# Designing a nanobody against a cyanobacterial SMI1/KNR4 family protein

The site on this SMI1/KNR4 family protein from Cyanophyceae mixes oily and acidic chemistry. Methionine, aromatic and aliphatic side chains lie among aspartates and glutamates, mostly on helices and loops, so a binder has to cover nonpolar surface without stranding charged groups away from water.

Target sequence: MIGQWQKLFSQLEVIDPGSEICTREEIFLFEDRNGIVLPSGYKEYSQVFGTGLFGYGMHVYAPTSYLIEYSKETLESFRETLVMFPSEDLQRDERLDSLFQSSLIFGDDSGAHVALWDLRTYGDDENYDIYWVDIDLIDEEYLIGRDFFEFISGFCLSKASYDFLPIDKRPPLEQPQRFESFTQPNSLENFTQLNSL

Starting nanobody: QVQLVESGGGLVQAGASLRLSCAASGSLSGVRVVSSGWYRQAPGKQRELVAAIRYADDEINYADSVKGRFTISRDRAKNMVYLQMNSLKPEDTAVYYCNFDFVDDHIMRSSWGQGTQVTVSS

Predicted complex (target, then binder):
Amino acid sequence: MIGQWQKLFSQLEVIDPGSEICTREEIFLFEDRNGIVLPSGYKEYSQVFGTGLFGYGMHVYAPTSYLIEYSKETLESFRETLVMFPSEDLQRDERLDSLFQSSLIFGDDSGAHVALWDLRTYGDDENYDIYWVDIDLIDEEYLIGRDFFEFISGFCLSKASYDFLPIDKRPPLEQPQRFESFTQPNSLENFTQLNSL
Amino acid sequence: QVQLVESGGGLVQAGASLRLSCAASGSLSGVRVVSSGWYRQAPGKQRELVAAIRYADDEINYADSVKGRFTISRDRAKNMVYLQMNSLKPEDTAVYYCNFDFVDDHIMRSSWGQGTQVTVSS
């Protein structure tokens, strides 16, 4: 399994490698501290790639305290938005609210959509359902798969078709075969200069 | 950092009108506003939504208690949001807060003004 990730890494143009790569012990401590079971493919990914940018703009984040804070703050904002702009379909609103209560965001497309795991859906494949959600509308959750290797290779690097998604939700048909690693901010406390009530 | 400043509050008689304004300023480079709204809080009550506008499609939501009397609007170029309040009632007496929800460096965040007092005498 980890060898599959090492092979993919060797096939990409890699810029600034080594940022936020995790050890097995760091991944275990993350899971224990947060009460989360991470997908096995993502754990192997995190030991090889870490935090970075695929292609034109798919960010994928390593399991750090920044990821937890990012995910919690963003999902809380999504839930508030459902209250601010209720739909005509209350069952959809309840479904989205329930999803956001039980999810972990792990990536984004530079501010238009997020990718998240529905943590209620852990299976024998050691994966969760992966949903794609529009930040601006928060109108629907789009199931895009479960396998994390297929997410990276297919969705982030354009090696699969996503014609079942609406046109404005699809990844680009072609992308640079590139990974640029970087280091996330230490914590959201570095952003406490924004107003709060 | 995004800072919000409300204006336009005051003391008026029942049946009068007021227009509230909210200006966003500060570090707006790389910040994308997703929605804006007005909330109010009367003494001893919880803060409640008054009106909100979603920027992607201009959808507007009003609290039932203000429908037909209040109008939210925005000026995209000036990063401003407004609340036109007509046919004011003593029950509209509250501190009014504006809110901007925005994406800054991939994170969806909220900013709030310090509030402006609206007092409606019977």

All structures and effects on binding described here were computed by a prediction model, not measured in a laboratory. Residues are numbered sequentially along each chain rather than by an antibody scheme. Each trial began from the best design so far and was compared with it.

## Trial 1: A52R and R109L

Together, A52R in CDR2 and R109L in CDR3 made the modelled interaction much weaker and were dropped. R52 still lay against target M84 and F85, but L109 lost the arginine's salt bridge to target E73 and its contact with F191. The pose shifted, and binder S35 left target F85. Crowding, the lost charge pair or both could have been responsible.

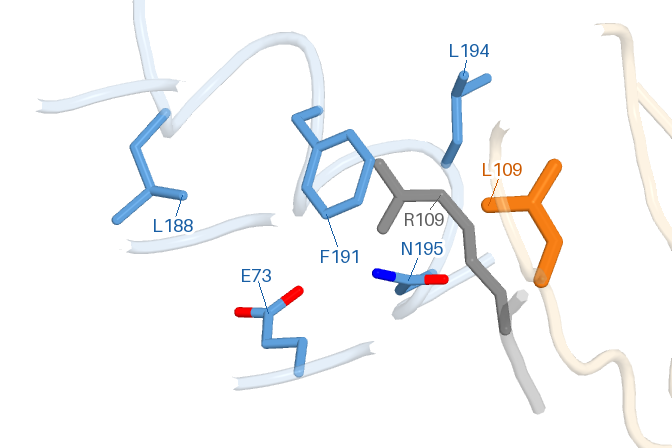
R109L is shown with the old side chain in gray, the new one in orange, and target residues including E73 and F191 in blue. These views use one predicted model apiece and draw its polar contacts as dashes; some don't hold up in repeat predictions, and the text doesn't count them.

## Trial 2: R54H

R54H in CDR2 left predicted binding about level and was not kept. The arginine had touched target F85 and L137 and hydrogen-bonded to the L137 backbone. The histidine instead bonded to target R33 in a different pose, so the tie did not show that these side chains were interchangeable.

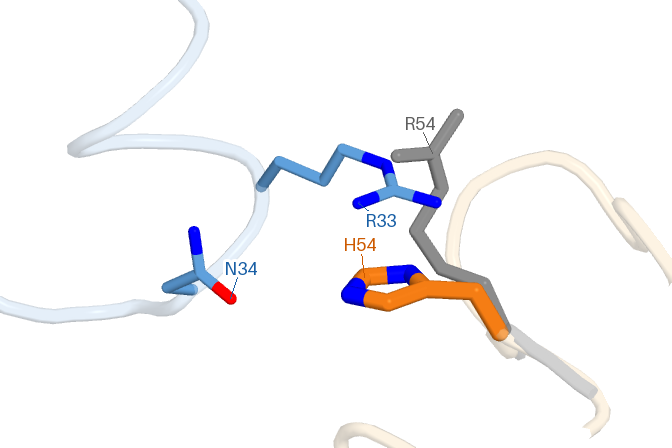
R54H is shown near target R33 and N34, with the old binder laid onto the new pose.

## Trial 3: A56I and I107V

A56I in CDR2 and I107V in CDR3 strengthened the modelled interaction, and both were carried forward. The larger I56 reached target D136 as well as L137, while the smaller V107 kept target Y70 but gave up Y66 and L188. Binder Y39 gained a hydrogen bond to target E80, and binder R54 lost its packing against L137. Neither substitution could be credited alone.

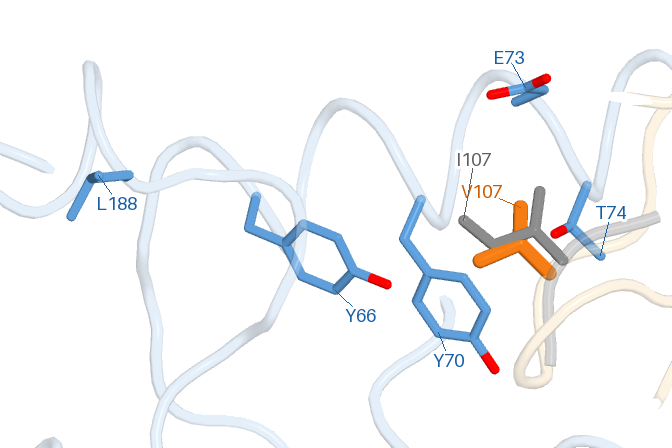
I107V is shown among target Y66, Y70, E73, T74 and L188.

## Trial 4: E59M

E59M in CDR2 made no appreciable difference to predicted binding and was left out. Both side chains only grazed target F85, suggesting that removing this charge achieved little without new contact.

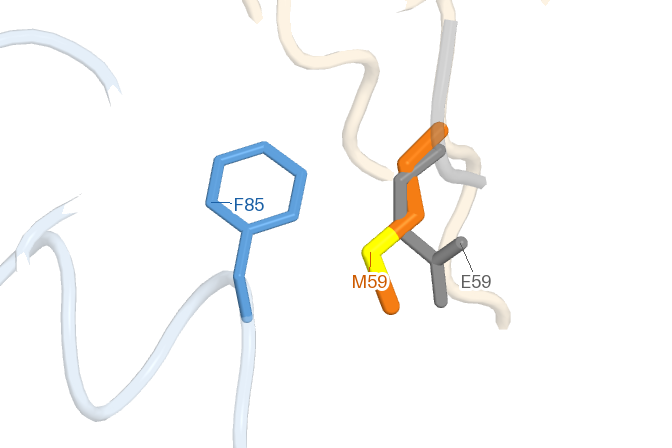
E59M is shown beside target F85.

## Trial 5: G37R

G37R in CDR1 was expected to hurt binding badly, so glycine stayed. Where glycine had scarcely reached target M84, arginine rested against it and formed a salt bridge with E80. However, the pose shifted, separating binder S35 from target F85 and breaking binder Y39's hydrogen bond to E80. The new charge pair apparently could not repay the cost of fitting a long side chain.

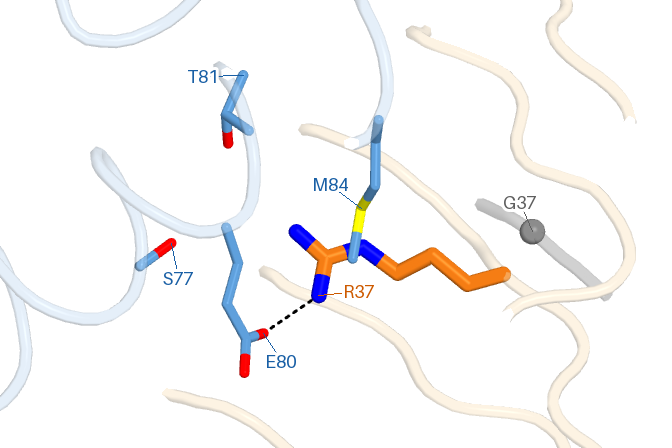
G37R is shown with target S77, E80, T81 and M84.

## Trial 6: A52L

With A52L, the modelled interaction became much weaker, and the substitution was discarded. Alanine had fitted against target M84 and F85, whereas the leucine variant could not be placed reliably. Overcrowding was plausible, but there were no dependable contacts to confirm it.

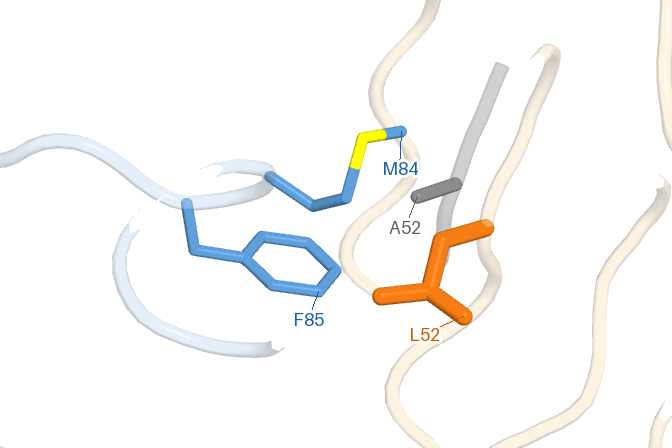
A52L is shown beside target M84 and F85.

## Trial 7: R32L

R32L in CDR1 sharply weakened predicted binding and was rejected. Arginine had formed a salt bridge with target D136 and a hydrogen bond to the G111 backbone. A leucine side chain can make neither, which may explain why no trustworthy pose emerged.

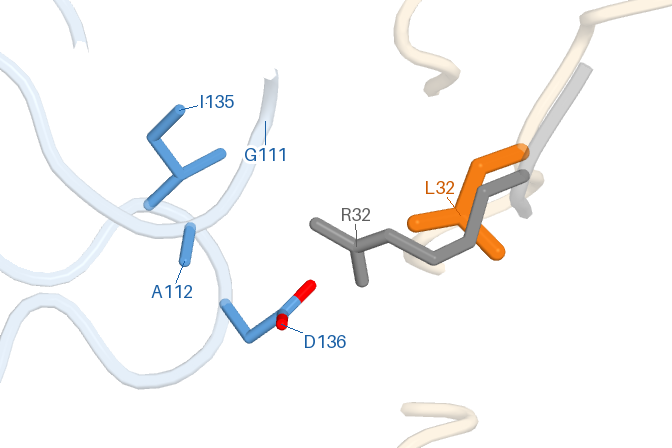
R32L is shown with target G111, A112, I135 and D136.

## Trial 8: G37T and H106Y

G37T in CDR1 with H106Y in CDR3 was expected to hurt, and neither was kept. T37 gained packing against target M84, while Y106 retained target H59 and S110 but lost D108. Binder Y39 lost its hydrogen bond to target E80, and binder D101 now sat close to that same acid. Repulsion may have contributed, though the substitutions' effects could not be separated.

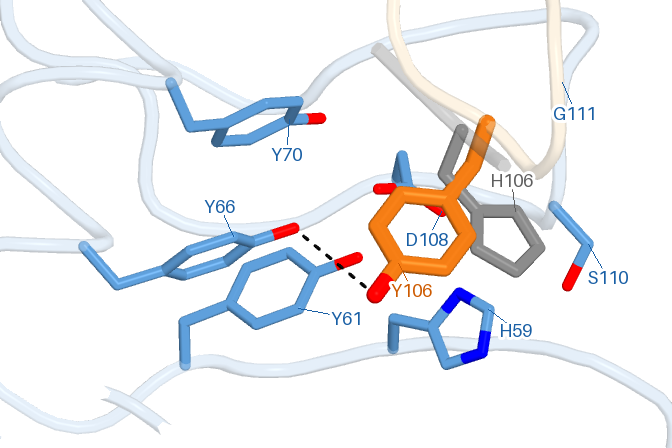
H106Y is shown among target residues including H59, D108 and S110.

## Trial 9: E59Y and V103L

E59Y in CDR2 and V103L in CDR3 were expected to help, and both joined the best design so far. Marginal contacts became real packing, with Y59 against target F85 and L103 against target G111 and I135. Binder M108 also traded target F78 for I135. An aromatic ring and a longer aliphatic chain probably filled gaps over nonpolar surface, although their separate contributions were unknown.

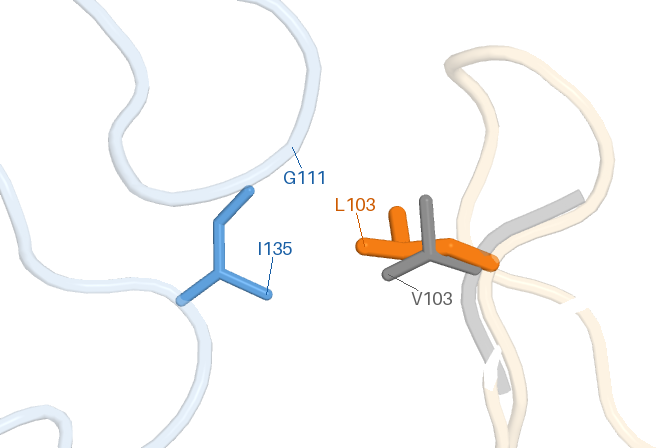
V103L is shown beside target G111 and I135.

## Trial 10: V34K and H106Y

Pairing V34K in CDR1 with H106Y left the modelled interaction essentially unchanged, and neither was adopted. Valine had only skimmed target I135, whereas lysine lay against it and bonded to its backbone. Y106 added target S110 to the contact with H59. Losses elsewhere, including binder R109's salt bridge to target E73, may have offset these gains.

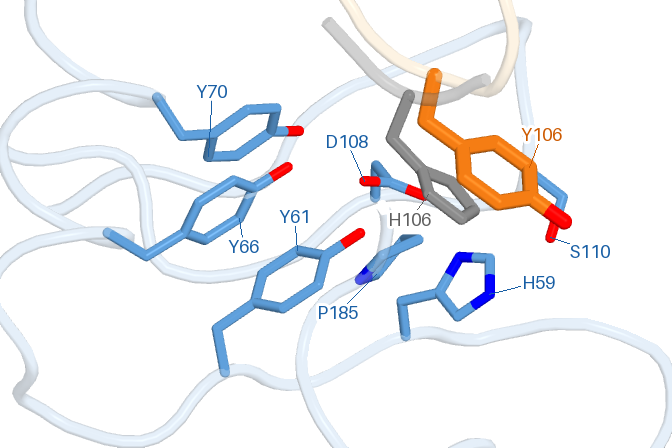
H106Y is shown with target residues including H59, Y61 and S110.

## Trial 11: I53K and L103R

I53K in CDR2 and L103R in CDR3 made the modelled interaction far weaker and were dropped. Binder position 53 remained barely in reach of target F85. R103 kept target I135 and formed a salt bridge with D136, but left G111. The pose shifted, and binder M108 lost target T74 and I135. As in trial 5, a new salt bridge apparently failed to make up for disturbed packing.

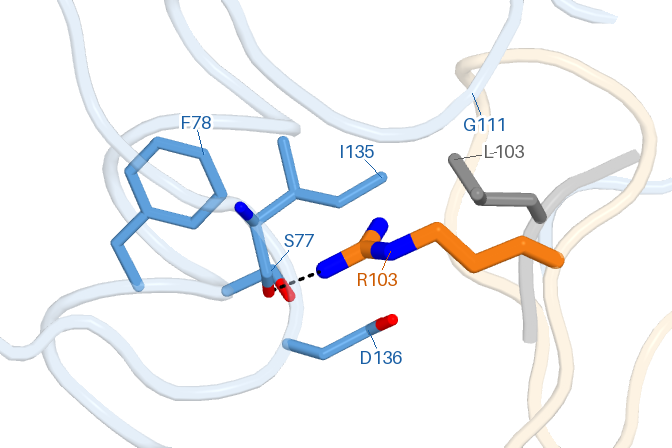
L103R is shown with target S77, F78, G111, I135 and D136.

## Trial 12: D101L

D101L in CDR3 made the modelled interaction stronger and was carried forward. Aspartate had hardly touched target M84, while leucine settled against E80, T81 and M84. Binder Y39 and N99 also closed onto M84. The benefit probably came from covering this helix with nonpolar surface and removing a negative charge near target E80.

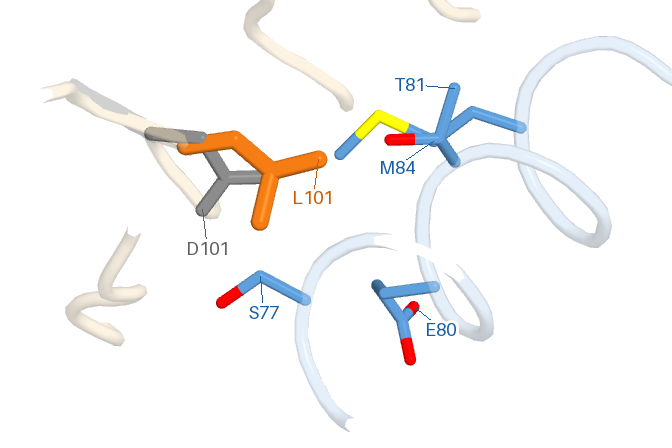
D101L is shown with target S77, E80, T81 and M84.

## Trial 13: A52I

A52I was expected to hurt severely, so alanine remained. Isoleucine still touched target M84 and F85, but binder Y39 lost its hydrogen bond to target E80, and binder N99 and V34 left target M84 and D136, respectively. Alongside the arginine and leucine variants, this suggested that bulk here disrupted the surrounding fit.

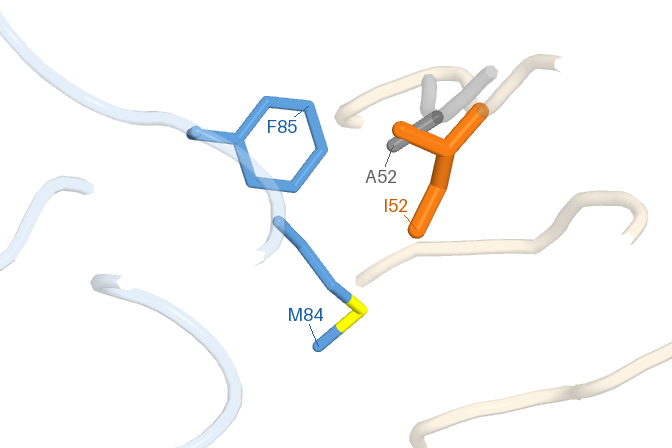
A52I is shown beside target M84 and F85.

## Trial 14: N61L and V107S

After N61L in CDR2 and V107S in CDR3, predicted binding was much weaker, and both were discarded. L61 touched target F85 and P86 but lost asparagine's hydrogen bond to the M84 backbone. S107 only brushed target Y70 and E73, where valine had packed, and binder H106 lost hydrogen bonds to target Y61 and D108. Either substitution could have driven the decline.

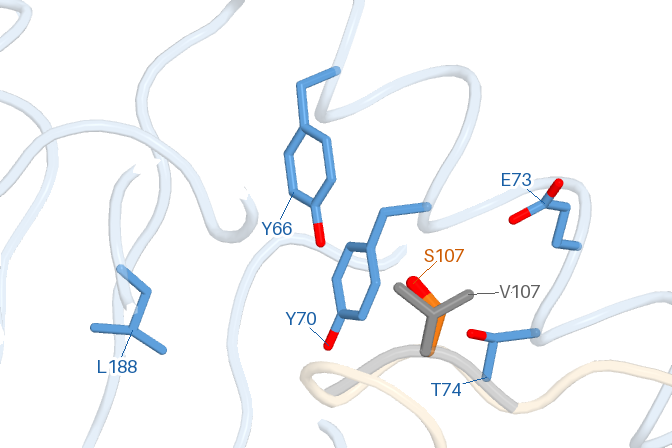
V107S is shown among target Y66, Y70, E73, T74 and L188.

## Trial 15: N99Q and D104T

The CDR3 substitutions N99Q and D104T were predicted to be roughly neutral and were not retained. Q99 kept the contact with target M84 and hydrogen-bonded to E80, but binder Y39 lost its own bond to that glutamate, perhaps an even exchange. Neither side chain at binder position 104 engaged the target consistently.

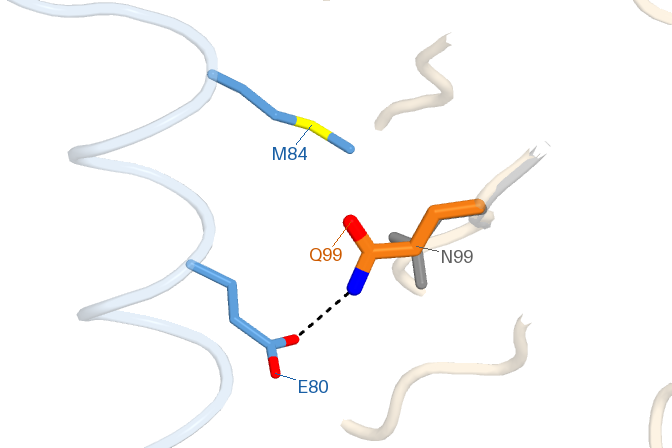
N99Q is shown beside target E80 and M84.

## Trial 16: I53L and L101M

With I53L and L101M, the modelled interaction held about steady, and the best design so far stood. Binder position 53 again only grazed target F85. M101 kept target E80 and exchanged T81 and M84 for S77, while binder Y39 and N99 withdrew from M84. Position 101 seemed to tolerate either nonpolar side chain.

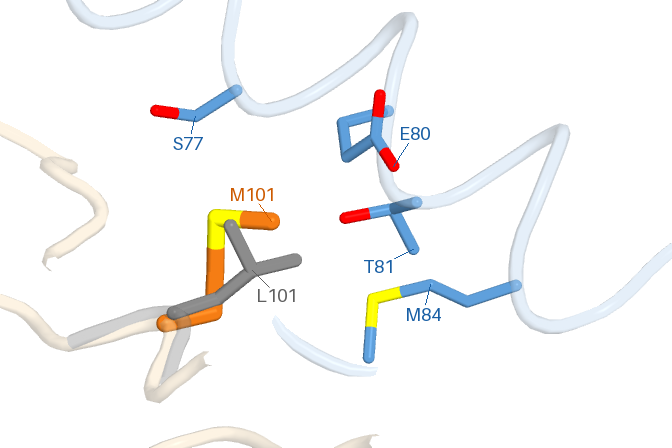
L101M is shown with target S77, E80, T81 and M84.

## Trial 17: R32T and N61G

R32T with N61G was expected to hurt greatly, and neither was kept. The shorter residues made no lasting target contact, giving up the salt bridge to D136 and the hydrogen bonds to the G111 and M84 backbones. This agreed with trials 7 and 14, although binder N61 was never changed alone.

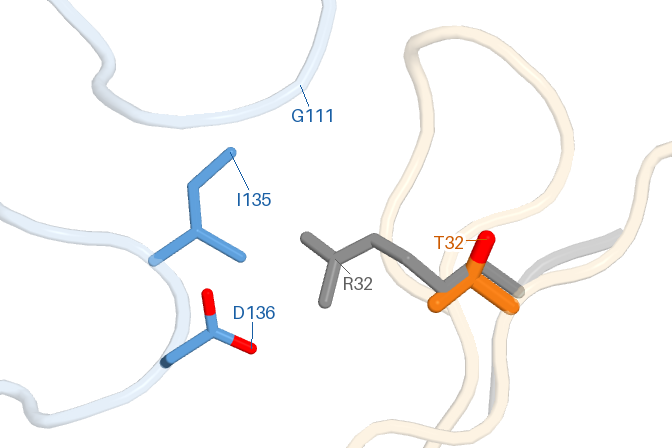
R32T is shown with target G111, I135 and D136.

## What this target wants from a binder

The best design overall came from trial 12 and carried A56I, E59Y, D101L, V103L and I107V. Its interface was predicted with confidence, and its modelled interaction was much stronger than the starting nanobody's.

Final nanobody: QVQLVESGGGLVQAGASLRLSCAASGSLSGVRVVSSGWYRQAPGKQRELVAAIRYIDDYINYADSVKGRFTISRDRAKNMVYLQMNSLKPEDTAVYYCNFLFLDDHVMRSSWGQGTQVTVSS

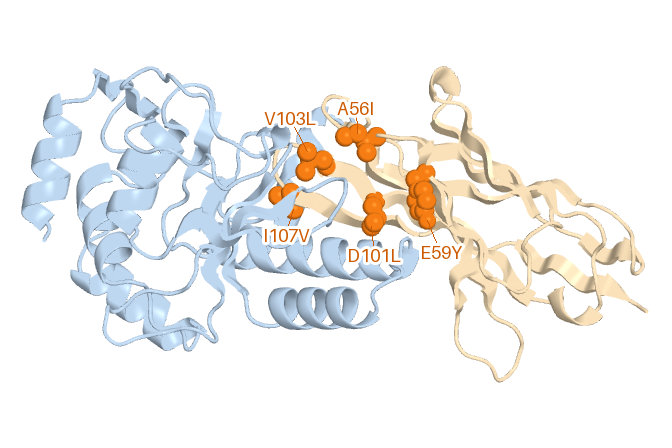
The final complex is shown with the target in pale blue, the binder in pale orange and the side chains that differ from the start as orange spheres.

The predictions favored close, largely nonpolar packing around target M84 and F85, supplied by binder residues including Y39, L49, A52, R54, Y59 and L101. Position 52 did best as alanine, and position 101 suited leucine or methionine. Aliphatic side chains at binder positions 56, 103 and 107 covered target D136, G111 and Y70, respectively, though each arrived in a paired substitution.

The predictions also favored keeping polar partners around that packing, most clearly binder R32 for target D136 and the G111 backbone. Evidence was less direct for binder N61 with the target M84 backbone, Y39 with target E80, H106 with target Y61 and D108, and R109 with target E73. The changes to avoid, on these predictions, were enlarging binder positions 37 or 52, removing R32, and adding a salt bridge at the expense of the existing fit.